The target is a DUF4871 domain-containing protein from Micromonospora: MPSSPAASPPVPAFQQSLPGSARRECVAVPGDATLVRSGDFIAGDFVEYRRQWHPDLGPDLGKLFWLPARPQLNAALTVTATSGGRTETYSAGSLATNDAGQAMYPSGIPLPAAGTWKLVAQAGDGWGCFELTLL

The starting design is a 78-residue minibinder: LRERKEFRFRYRDNRGRRHRIRIVLFGDRLILSVDGDTAIARNVDFRRQVFFIAFRNFDFDIFYLPRRGQLFVRVRDQ

Backbone model:
């Protein structure tokens, strides 16, 4: 008899045991940081992102890449950005790889306005949150 | 680019066949080879970091990170 595959856990067990602060805490991106780690992701290049950013970016601009600590071959990355009452969702798609076997998610994240944005990256059971201030 | 950069990848297609992919960046050119067959993109602005090429029944998303000197690729069957 075929057993159903166990459902993938939506959140790792150690994250579920925390009352939410560790899972919900975003890491602030310093003004001079190239790379920042939060949870399961290292994101960047924030120096280049801030250099390129303005509120009228086109849909394929505002580049950020996301390095997962635990790459999952078939997991697509979604980035949810919130600022005040505004929410934007960006689909970054599947992993890209380099010739050294490293994997990352490339993305276009054209944030529409200045302000402080919480960026939540999710792929499979991987999670990270970044707080990015744009002036 | 002043310096030639070469990147080699393997890709298994949806039918299970393996392919050798080679990407060379030099000057204003991006040279893509799939199993020895070659396509050339000219007048490439490597500051843009993202290139999309359809070749040999594959779609290539090519992501070059100039400050890190790294190239990432995503290959999909058409």
């Amino acid at each position: 008899m075929p057993s159903s595959p166990a459902a993938s856990p939506p959140v790792p067990a150690f994250q579920q045991s925390l009352p939410g602060s560790a899972r919900r805490e975003c890491v602030a991106v310093p003004g001079d940081a190239t790379l920042v780690r939060s949870g399961d992701f290292i994101a960047g290049d924030f120096v280049e992102y801030r250099r390129q950013w303005h509120p009228d970016l086109g849909p394929d601009l505002g580049k950020l890449f996301w390095l997962p600590a635990r790459p999952q071959l078939n997991a697509a990355l979604t980035v949810t950005a919130t600022s005040g009452g505004r929410t934007e969702t960006y689909s970054a798609g599947s992993l890209a790889t380099n010739d050294a076997g490293q994997a990352m998610y490339p993305s276009g994240i054209p944030l529409p306005a200045a302000g402080t944005w919480k960026l939540v990256a999710q792929a499979g059971d991987g999670w990270g949150c970044f707080e990015l201030t744009l002036l | 680019l002043r310096e030639r950069k070469e990147f080699r990848f393997r890709y298994r297609d949806n039918r299970g066949r393996r392919h050798r992919i080679r990407i060379v960046l030099f000057g204003d050119r991006l040279i893509l080879s799939v199993d020895g067959d070659t396509a050339i993109a000219r007048n490439v602005d490597f500051r843009r970091q993202v290139f999309f090429i359809a070749f040999r029944n594959f779609d290539f998303d090519i992501f070059y990170l100039p400050r890190r000197g790294q190239l990432f690729v995503r290959v999909r069957d058409q």

The site centres on target strands that present F65, A96, M104 and P106, along with the backbone of T97. Polar and charged target residues surround them, including D45, E48, K63, N98 and D99. The binder meets this surface with several strands and the loops between them.

All structures and outcomes here are model predictions, so experiments could tell a different story. Each candidate is made from, and compared with, the best design so far, called the template.

## Candidate 1: F7H

What happens when histidine replaces a phenylalanine on the binder's first strand?

Prediction: F7H ranks lower. F7 rests against target D99. Histidine keeps that contact, touches target N98 and hydrogen-bonds to the backbone of T97 and D99, while binder F9 loses its contact with N98. The new bonds may not repay the cost of taking a polar ring out of water. F7 stays.

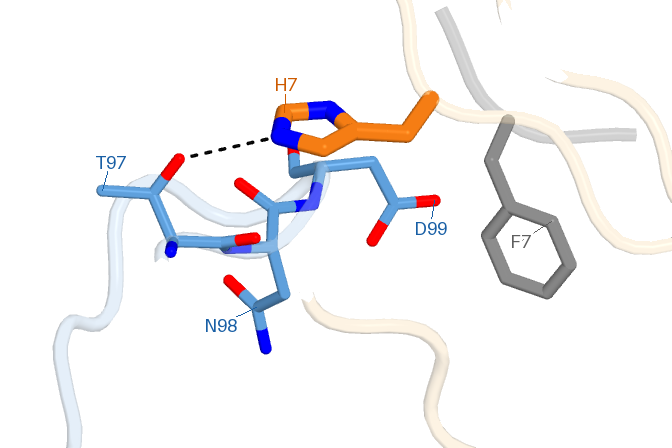
F7H beside target T97, N98 and D99, with the old side chain in gray, the new one in orange and target residues in blue. Throughout, dashed lines are the polar contacts of just the one model drawn; only those that persist from model to model count as bonds in the text.

## Candidate 2: F72S/V73N

How do two small polar residues fare on the seventh strand?

Prediction: F72S/V73N is a large predicted loss. Binder F72 lies across target A96, T97, N98, Q102, A103 and M104, and V73 pairs its backbone with T97. The variant cannot be placed reliably on the target. Losing the ring is a plausible cause, though this pair does not separate the two substitutions.

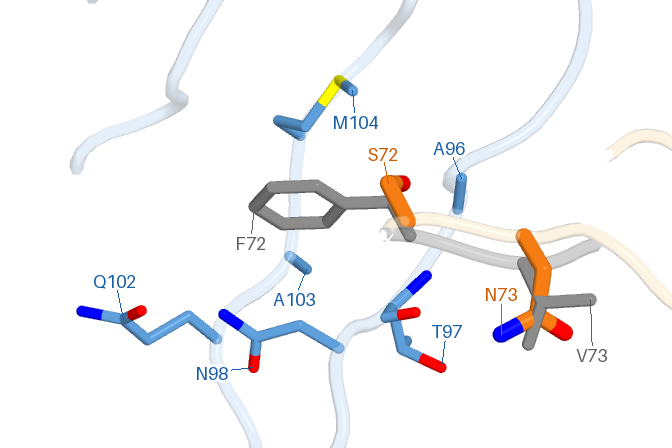
F72S/V73N laid onto the template's pose, near target A96, T97, N98, Q102 and M104.

## Candidate 3: L65D

What does an acid do in place of leucine on the sixth strand?

Prediction: L65D is expected to hurt badly. Binder L65 makes a hydrophobic contact with target F65, and with aspartate no dependable complex emerges. A charged group is probably too costly to bury against that ring.

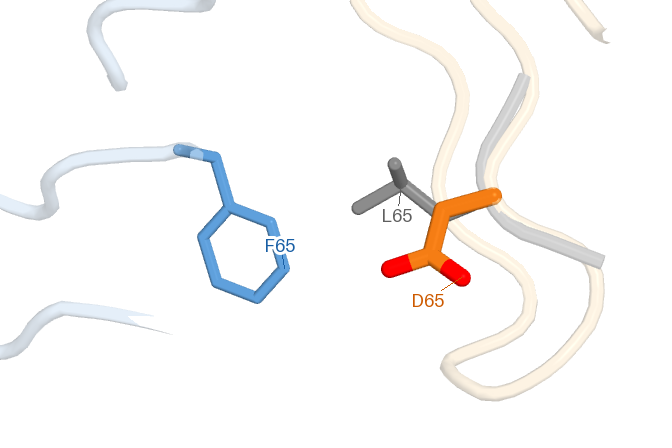
L65D overlaid on the template's pose, beside target F65.

## Candidate 4: V50Q

How does glutamine compare with valine on the fifth strand?

Prediction: V50Q is a better predicted binder. Valine can only lean against target K63, whereas glutamine keeps the contact and adds a hydrogen bond. Its longer side chain ends in an amide oxygen, a natural partner for lysine, which may explain the gain. Q50 joins the template.

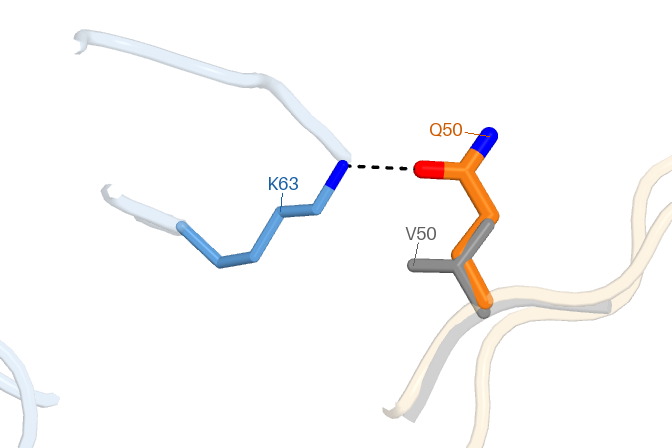
V50Q next to target K63.

## Candidate 5: R67E

What follows from reversing a charge in the loop between the sixth and seventh strands?

Prediction: R67E is predicted to bind worse. Binder R67 forms a salt bridge with target D45 and touches E48, although it also sits near the positive R51. Glutamate gives up the bridge and brings a negative charge close to both acids, which seem to matter more here than R51 does.

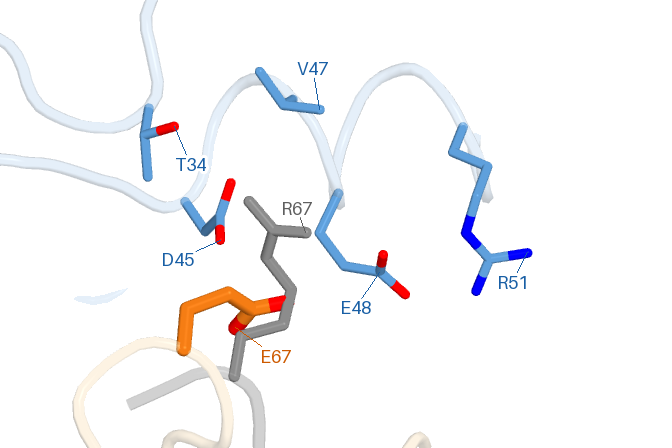
R67E among target T34, D45, V47, E48 and R51.

## Candidate 6: F63Y

Does adding a hydroxyl to a ring on the sixth strand matter?

Prediction: F63Y is a predicted loss. In this template, binder F63 touches target M104 and P106, while tyrosine touches A96 and P106. Binder R67 also shifts toward target V47 and away from R51. The hydroxyl finds no hydrogen bond with the target, so it may be a burden on this nonpolar patch.

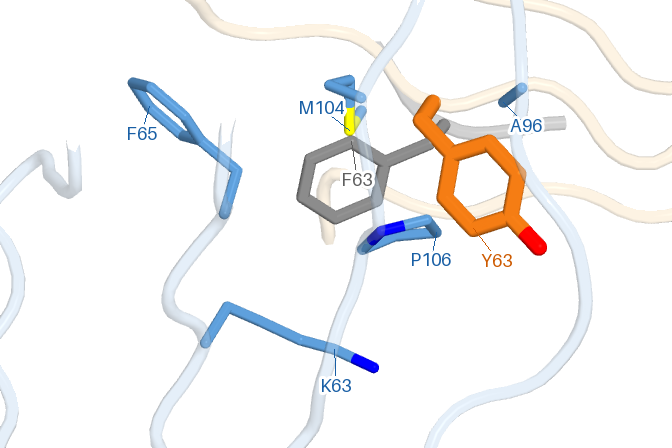
F63Y with target K63, F65, A96, M104 and P106.

## Candidate 7: R67E/F72E

What if glutamate goes into both the loop and the seventh strand?

Prediction: R67E/F72E ranks far lower. Binder R67 supplies the salt bridge to target D45, and F72 covers the surface around target A96 and M104. With both replaced, the binder's position is uncertain. R67E alone costs less, which suggests that F72E adds damage of its own.

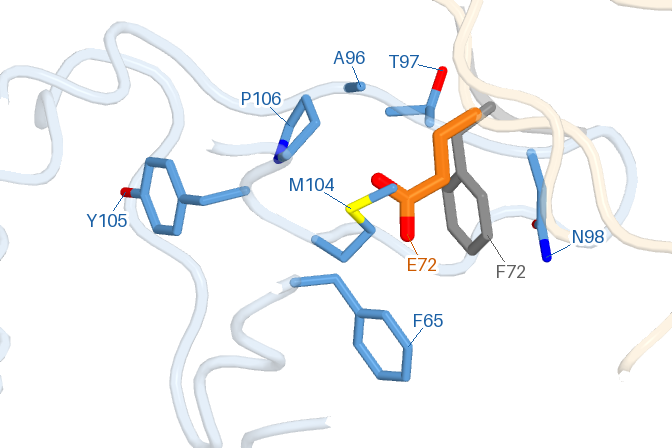
F72E from this pair, laid onto the template's pose near target F65, A96, T97, N98 and M104.

## Candidate 8: R74F

How does a ring fare in place of arginine farther along the seventh strand?

Prediction: R74F is a much poorer predicted binder. Binder R74 hydrogen-bonds to the backbone of target S94 and lies against S94 and A96. Phenylalanine cannot donate that bond, and the variant has no trustworthy placement. This edge of the site appears to need a long, flexible hydrogen-bond donor.

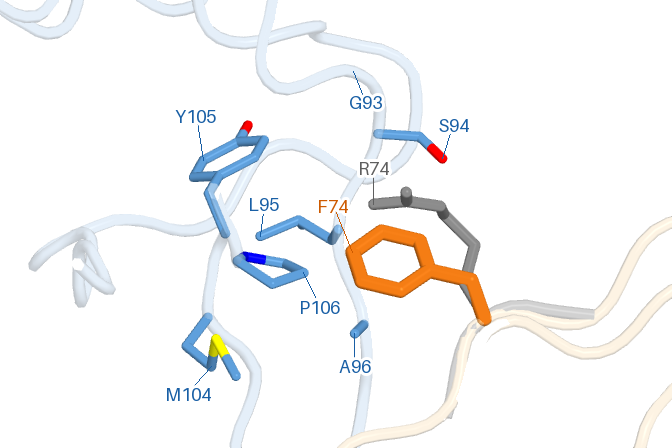
R74F overlaid on the template's pose, near target G93, S94, L95 and A96.

## Candidate 9: F72S

What does serine at binder position 72 do on its own?

Prediction: F72S is predicted to bind far worse. Serine is too small to cover target A96, T97, N98, Q102 and M104 as the ring does, and no convincing complex results. This substitution is enough for a large loss even without V73N, probably because F72 anchors the interface.

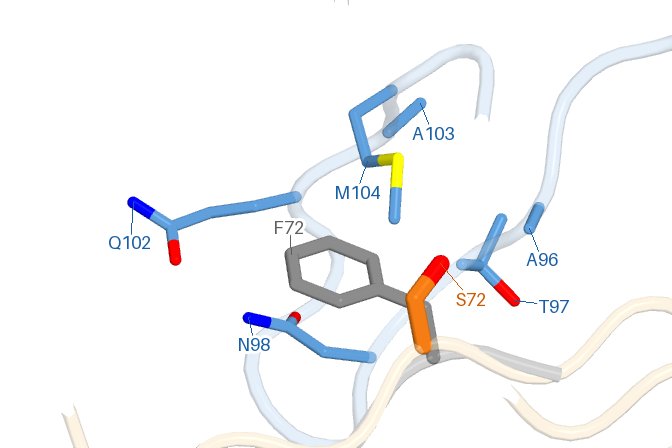
F72S laid onto the template's pose, facing target A96, T97, N98, Q102, A103 and M104.

## Candidate 10: R47D/V73L

What comes of pairing a loop charge reversal with a larger aliphatic residue on the seventh strand?

Prediction: R47D/V73L is a large predicted gain. The contacts do not explain it. Binder R47 has no consistent partner, and D47 lands near target E48, a like charge. Binder L73 makes the same backbone hydrogen bond to target T97 as valine. Neither substitution can take the credit alone, and both enter the template.

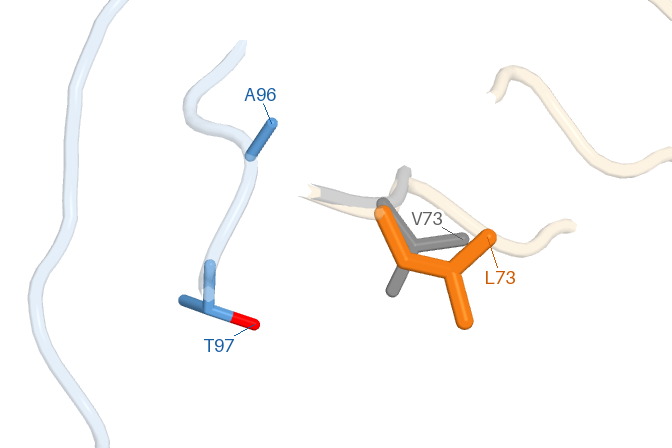
V73L from this pair, beside target A96 and T97.

## Candidate 11: R68F

What happens when phenylalanine replaces the loop arginine next to binder R67?

Prediction: R68F is expected to help. Arginine touches only target F65, while the ring also reaches P12, T34, L35 and D45. Binder Q70 gains contacts with target P10 and V11, plus a hydrogen bond to the backbone of P9. The ring seems to suit this largely nonpolar corner, and F68 is carried forward.

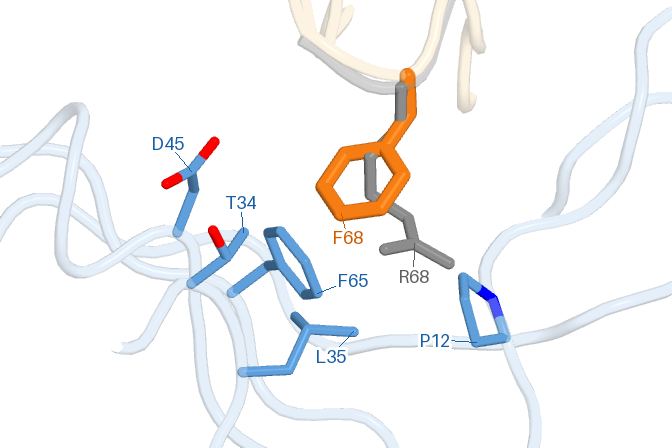
R68F with the old binder laid onto the new pose, among target P12, T34, L35, D45 and F65.

## Candidate 12: R48E

How much does the charge at binder loop position 48 matter?

Prediction: R48E ranks about level with the template. The salt bridge from R48 to target D60 disappears, and glutamate only grazes target K63. Binder D47 also loses a salt bridge it makes with target R51 in the current template, and binder R67 loses contact with target E48. These interactions may be worth little in competition with water. R48 stays.

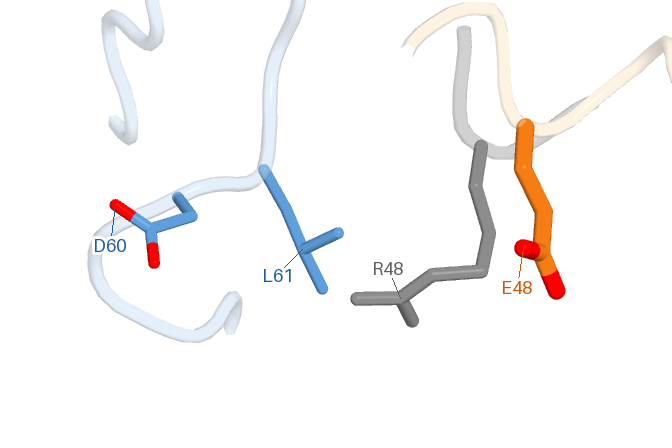
R48E near target D60 and L61.

## Candidate 13: Q70M/F72T

How do methionine and threonine fare together on the seventh strand?

Prediction: Q70M/F72T is a large predicted loss. Methionine touches target N98 but gives up glutamine's hydrogen bonds and its contacts along target P9 to V11. Threonine keeps much of the ring's neighbourhood and reaches target P106, yet loses V11 and Q102. Binder F63 and F68 also part from target A96 and P12, respectively.

New hydrogen bonds, from binder Q49 to target Q52 and from the binder's L71 backbone to target D99, apparently cannot make up for these losses.

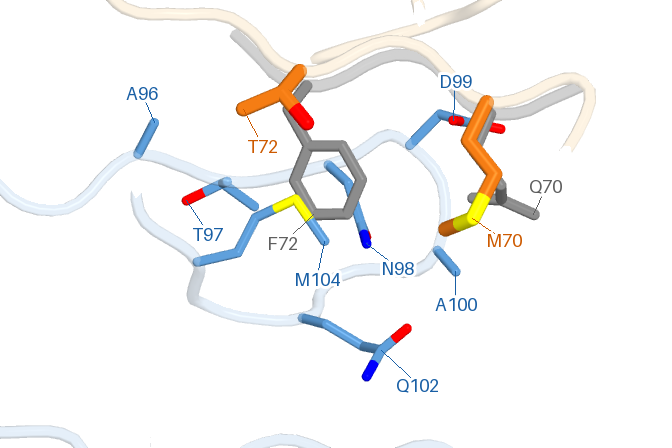
Q70M/F72T beside target A96, T97, N98, D99, Q102 and M104.

## Candidate 14: F7L

How does leucine compare with phenylalanine on the first strand?

Prediction: F7L leaves predicted binding essentially unchanged. Binder F7 now touches target S8 and D99. Leucine touches N98 instead, and binder F9 loses its contacts with N98 and D99. Set beside F7H, this suggests that nonpolar character matters more here than a ring. The template keeps F7.

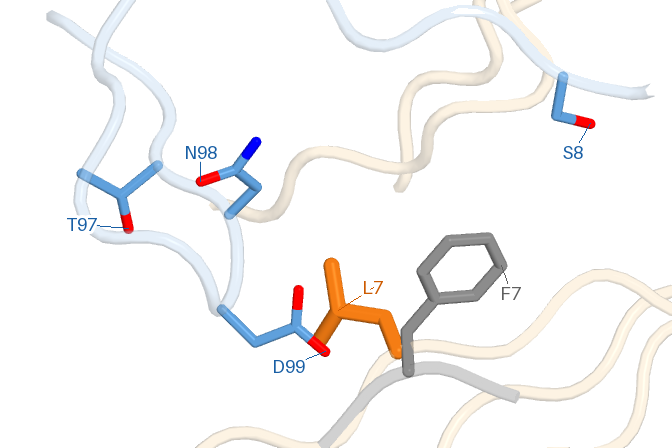
F7L with target S8, T97, N98 and D99.

## Candidate 15: Q50S

What does a shorter polar side chain do at binder position 50?

Prediction: Q50S is roughly a tie. Glutamine hydrogen-bonds to target K63, which serine scarcely reaches. That bond is therefore unlikely to be the whole reason glutamine outranks valine, and simply being polar beside the lysine may be enough. Q50 remains.

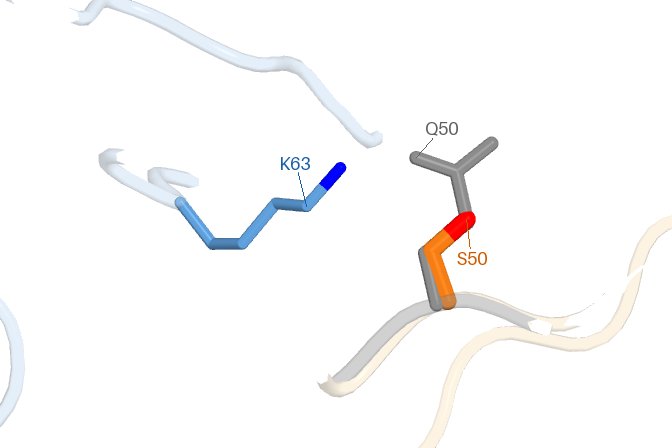
Q50S next to target K63.

## Candidate 16: F72S/L73Q

How does the current template respond to two polar substitutions on the seventh strand?

Prediction: F72S/L73Q ranks far lower. In the template, F72 spreads over a surface that includes target V11, A96 and M104, while L73 pairs with the backbone of target T97. The variant settles into no reliable arrangement. F72S alone is very costly in an earlier template, so the effect of L73Q is unclear.

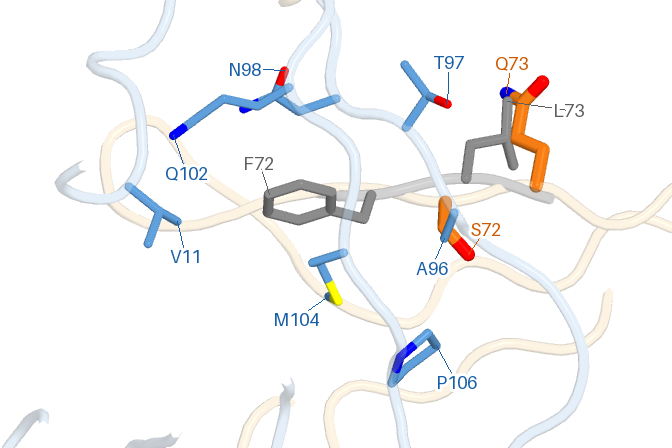
F72S/L73Q overlaid on the template's pose, near target V11, A96, T97, N98 and M104.

## Candidate 17: F68A/F72V

What if two rings give way to smaller nonpolar side chains?

Prediction: F68A/F72V is a far poorer predicted binder. Binder F68 fills the corner by target P12, L35 and F65, and F72 covers the strand surface around target A96 and M104. Without them, the binding geometry is in doubt. Both replacements are nonpolar, so size and shape probably count, though the loss cannot be divided between them.

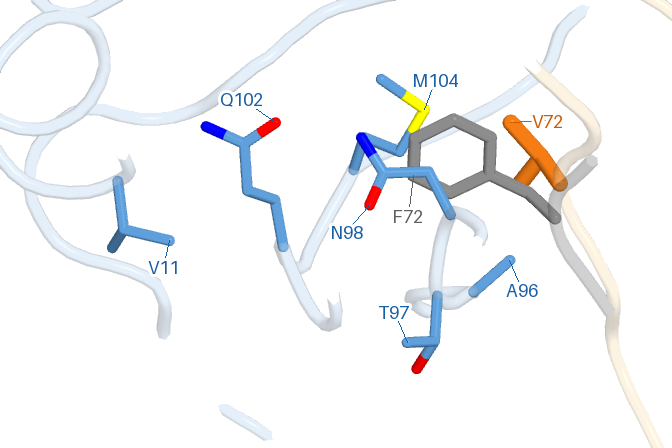
F72V from this pair, with target V11, A96, T97, N98, Q102 and M104.

## Candidate 18: R48D

What does the shorter acid do at binder position 48?

Prediction: R48D makes no clear difference to the ranking. Like glutamate, aspartate gives up the salt bridge to target D60 and only brushes K63. A backbone hydrogen bond between binder D47 and target Q52 also goes. Both acids suggest that the D60 bridge is dispensable, and the template is unchanged.

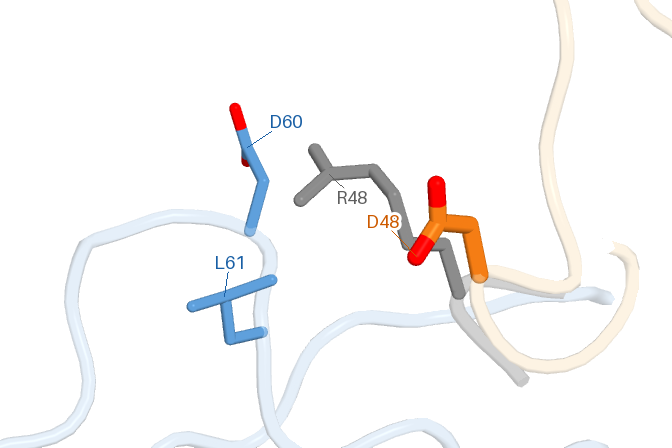
R48D near target D60 and L61.

## Candidate 19: E6R

What does a charge reversal on the first strand change?

Prediction: E6R is expected to be about neutral. Arginine could in principle pair with target D99, but like glutamate it makes only marginal contact. The position is probably too peripheral for its charge to count, and E6 stays.

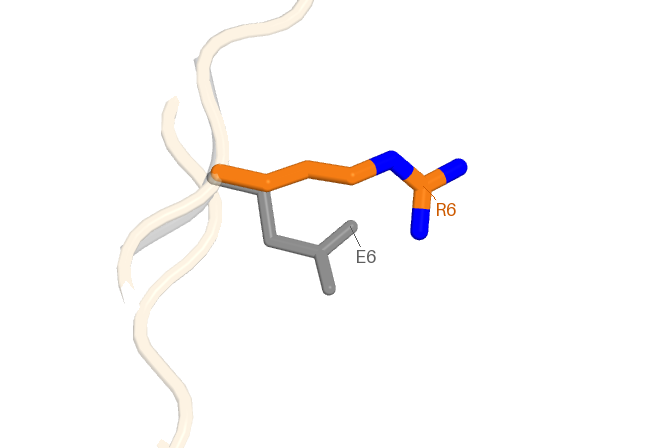
E6R, with no target residue close enough to be drawn.

## What the target favors

The best design overall comes from candidate 11 and carries R47D/V50Q/R68F/V73L. It is predicted to bind far better than the start, with a confidently modelled interface.

Its sequence is: LRERKEFRFRYRDNRGRRHRIRIVLFGDRLILSVDGDTAIARNVDFDRQQFFIAFRNFDFDIFYLPRFGQLFLRVRDQ

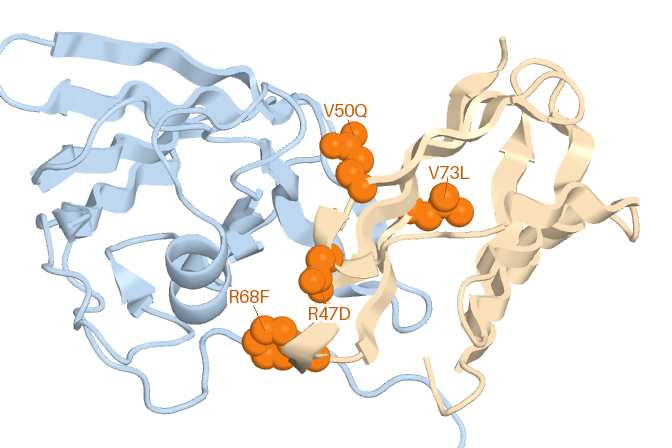
The final complex, with the target in pale blue, the binder in pale orange and side chains that differ from the start as orange spheres.

The predictions favor a binder with a hydrophobic centre. F72 has the strongest support, spreading over the target's strands around A96 and M104. Binder F68 fills the corner by target P12 and L35, binder L65 meets target F65, and binder F63 sits against target P106. Alongside them, the backbone of binder position 73 pairs with target T97.

Around that centre, they favor arginine at binder position 67 for target D45, and at 74 for the backbone of target S94. A polar residue suits binder position 50, and a nonpolar one suits position 7. Binder D47 and L73 are favored as a pair, while charge at positions 6 and 48 seems to matter little.

The changes to avoid, by these predictions, are a small or charged residue at binder position 72, an acid at 65 or 67, a more polar ring at 7 or 63, and phenylalanine at 74.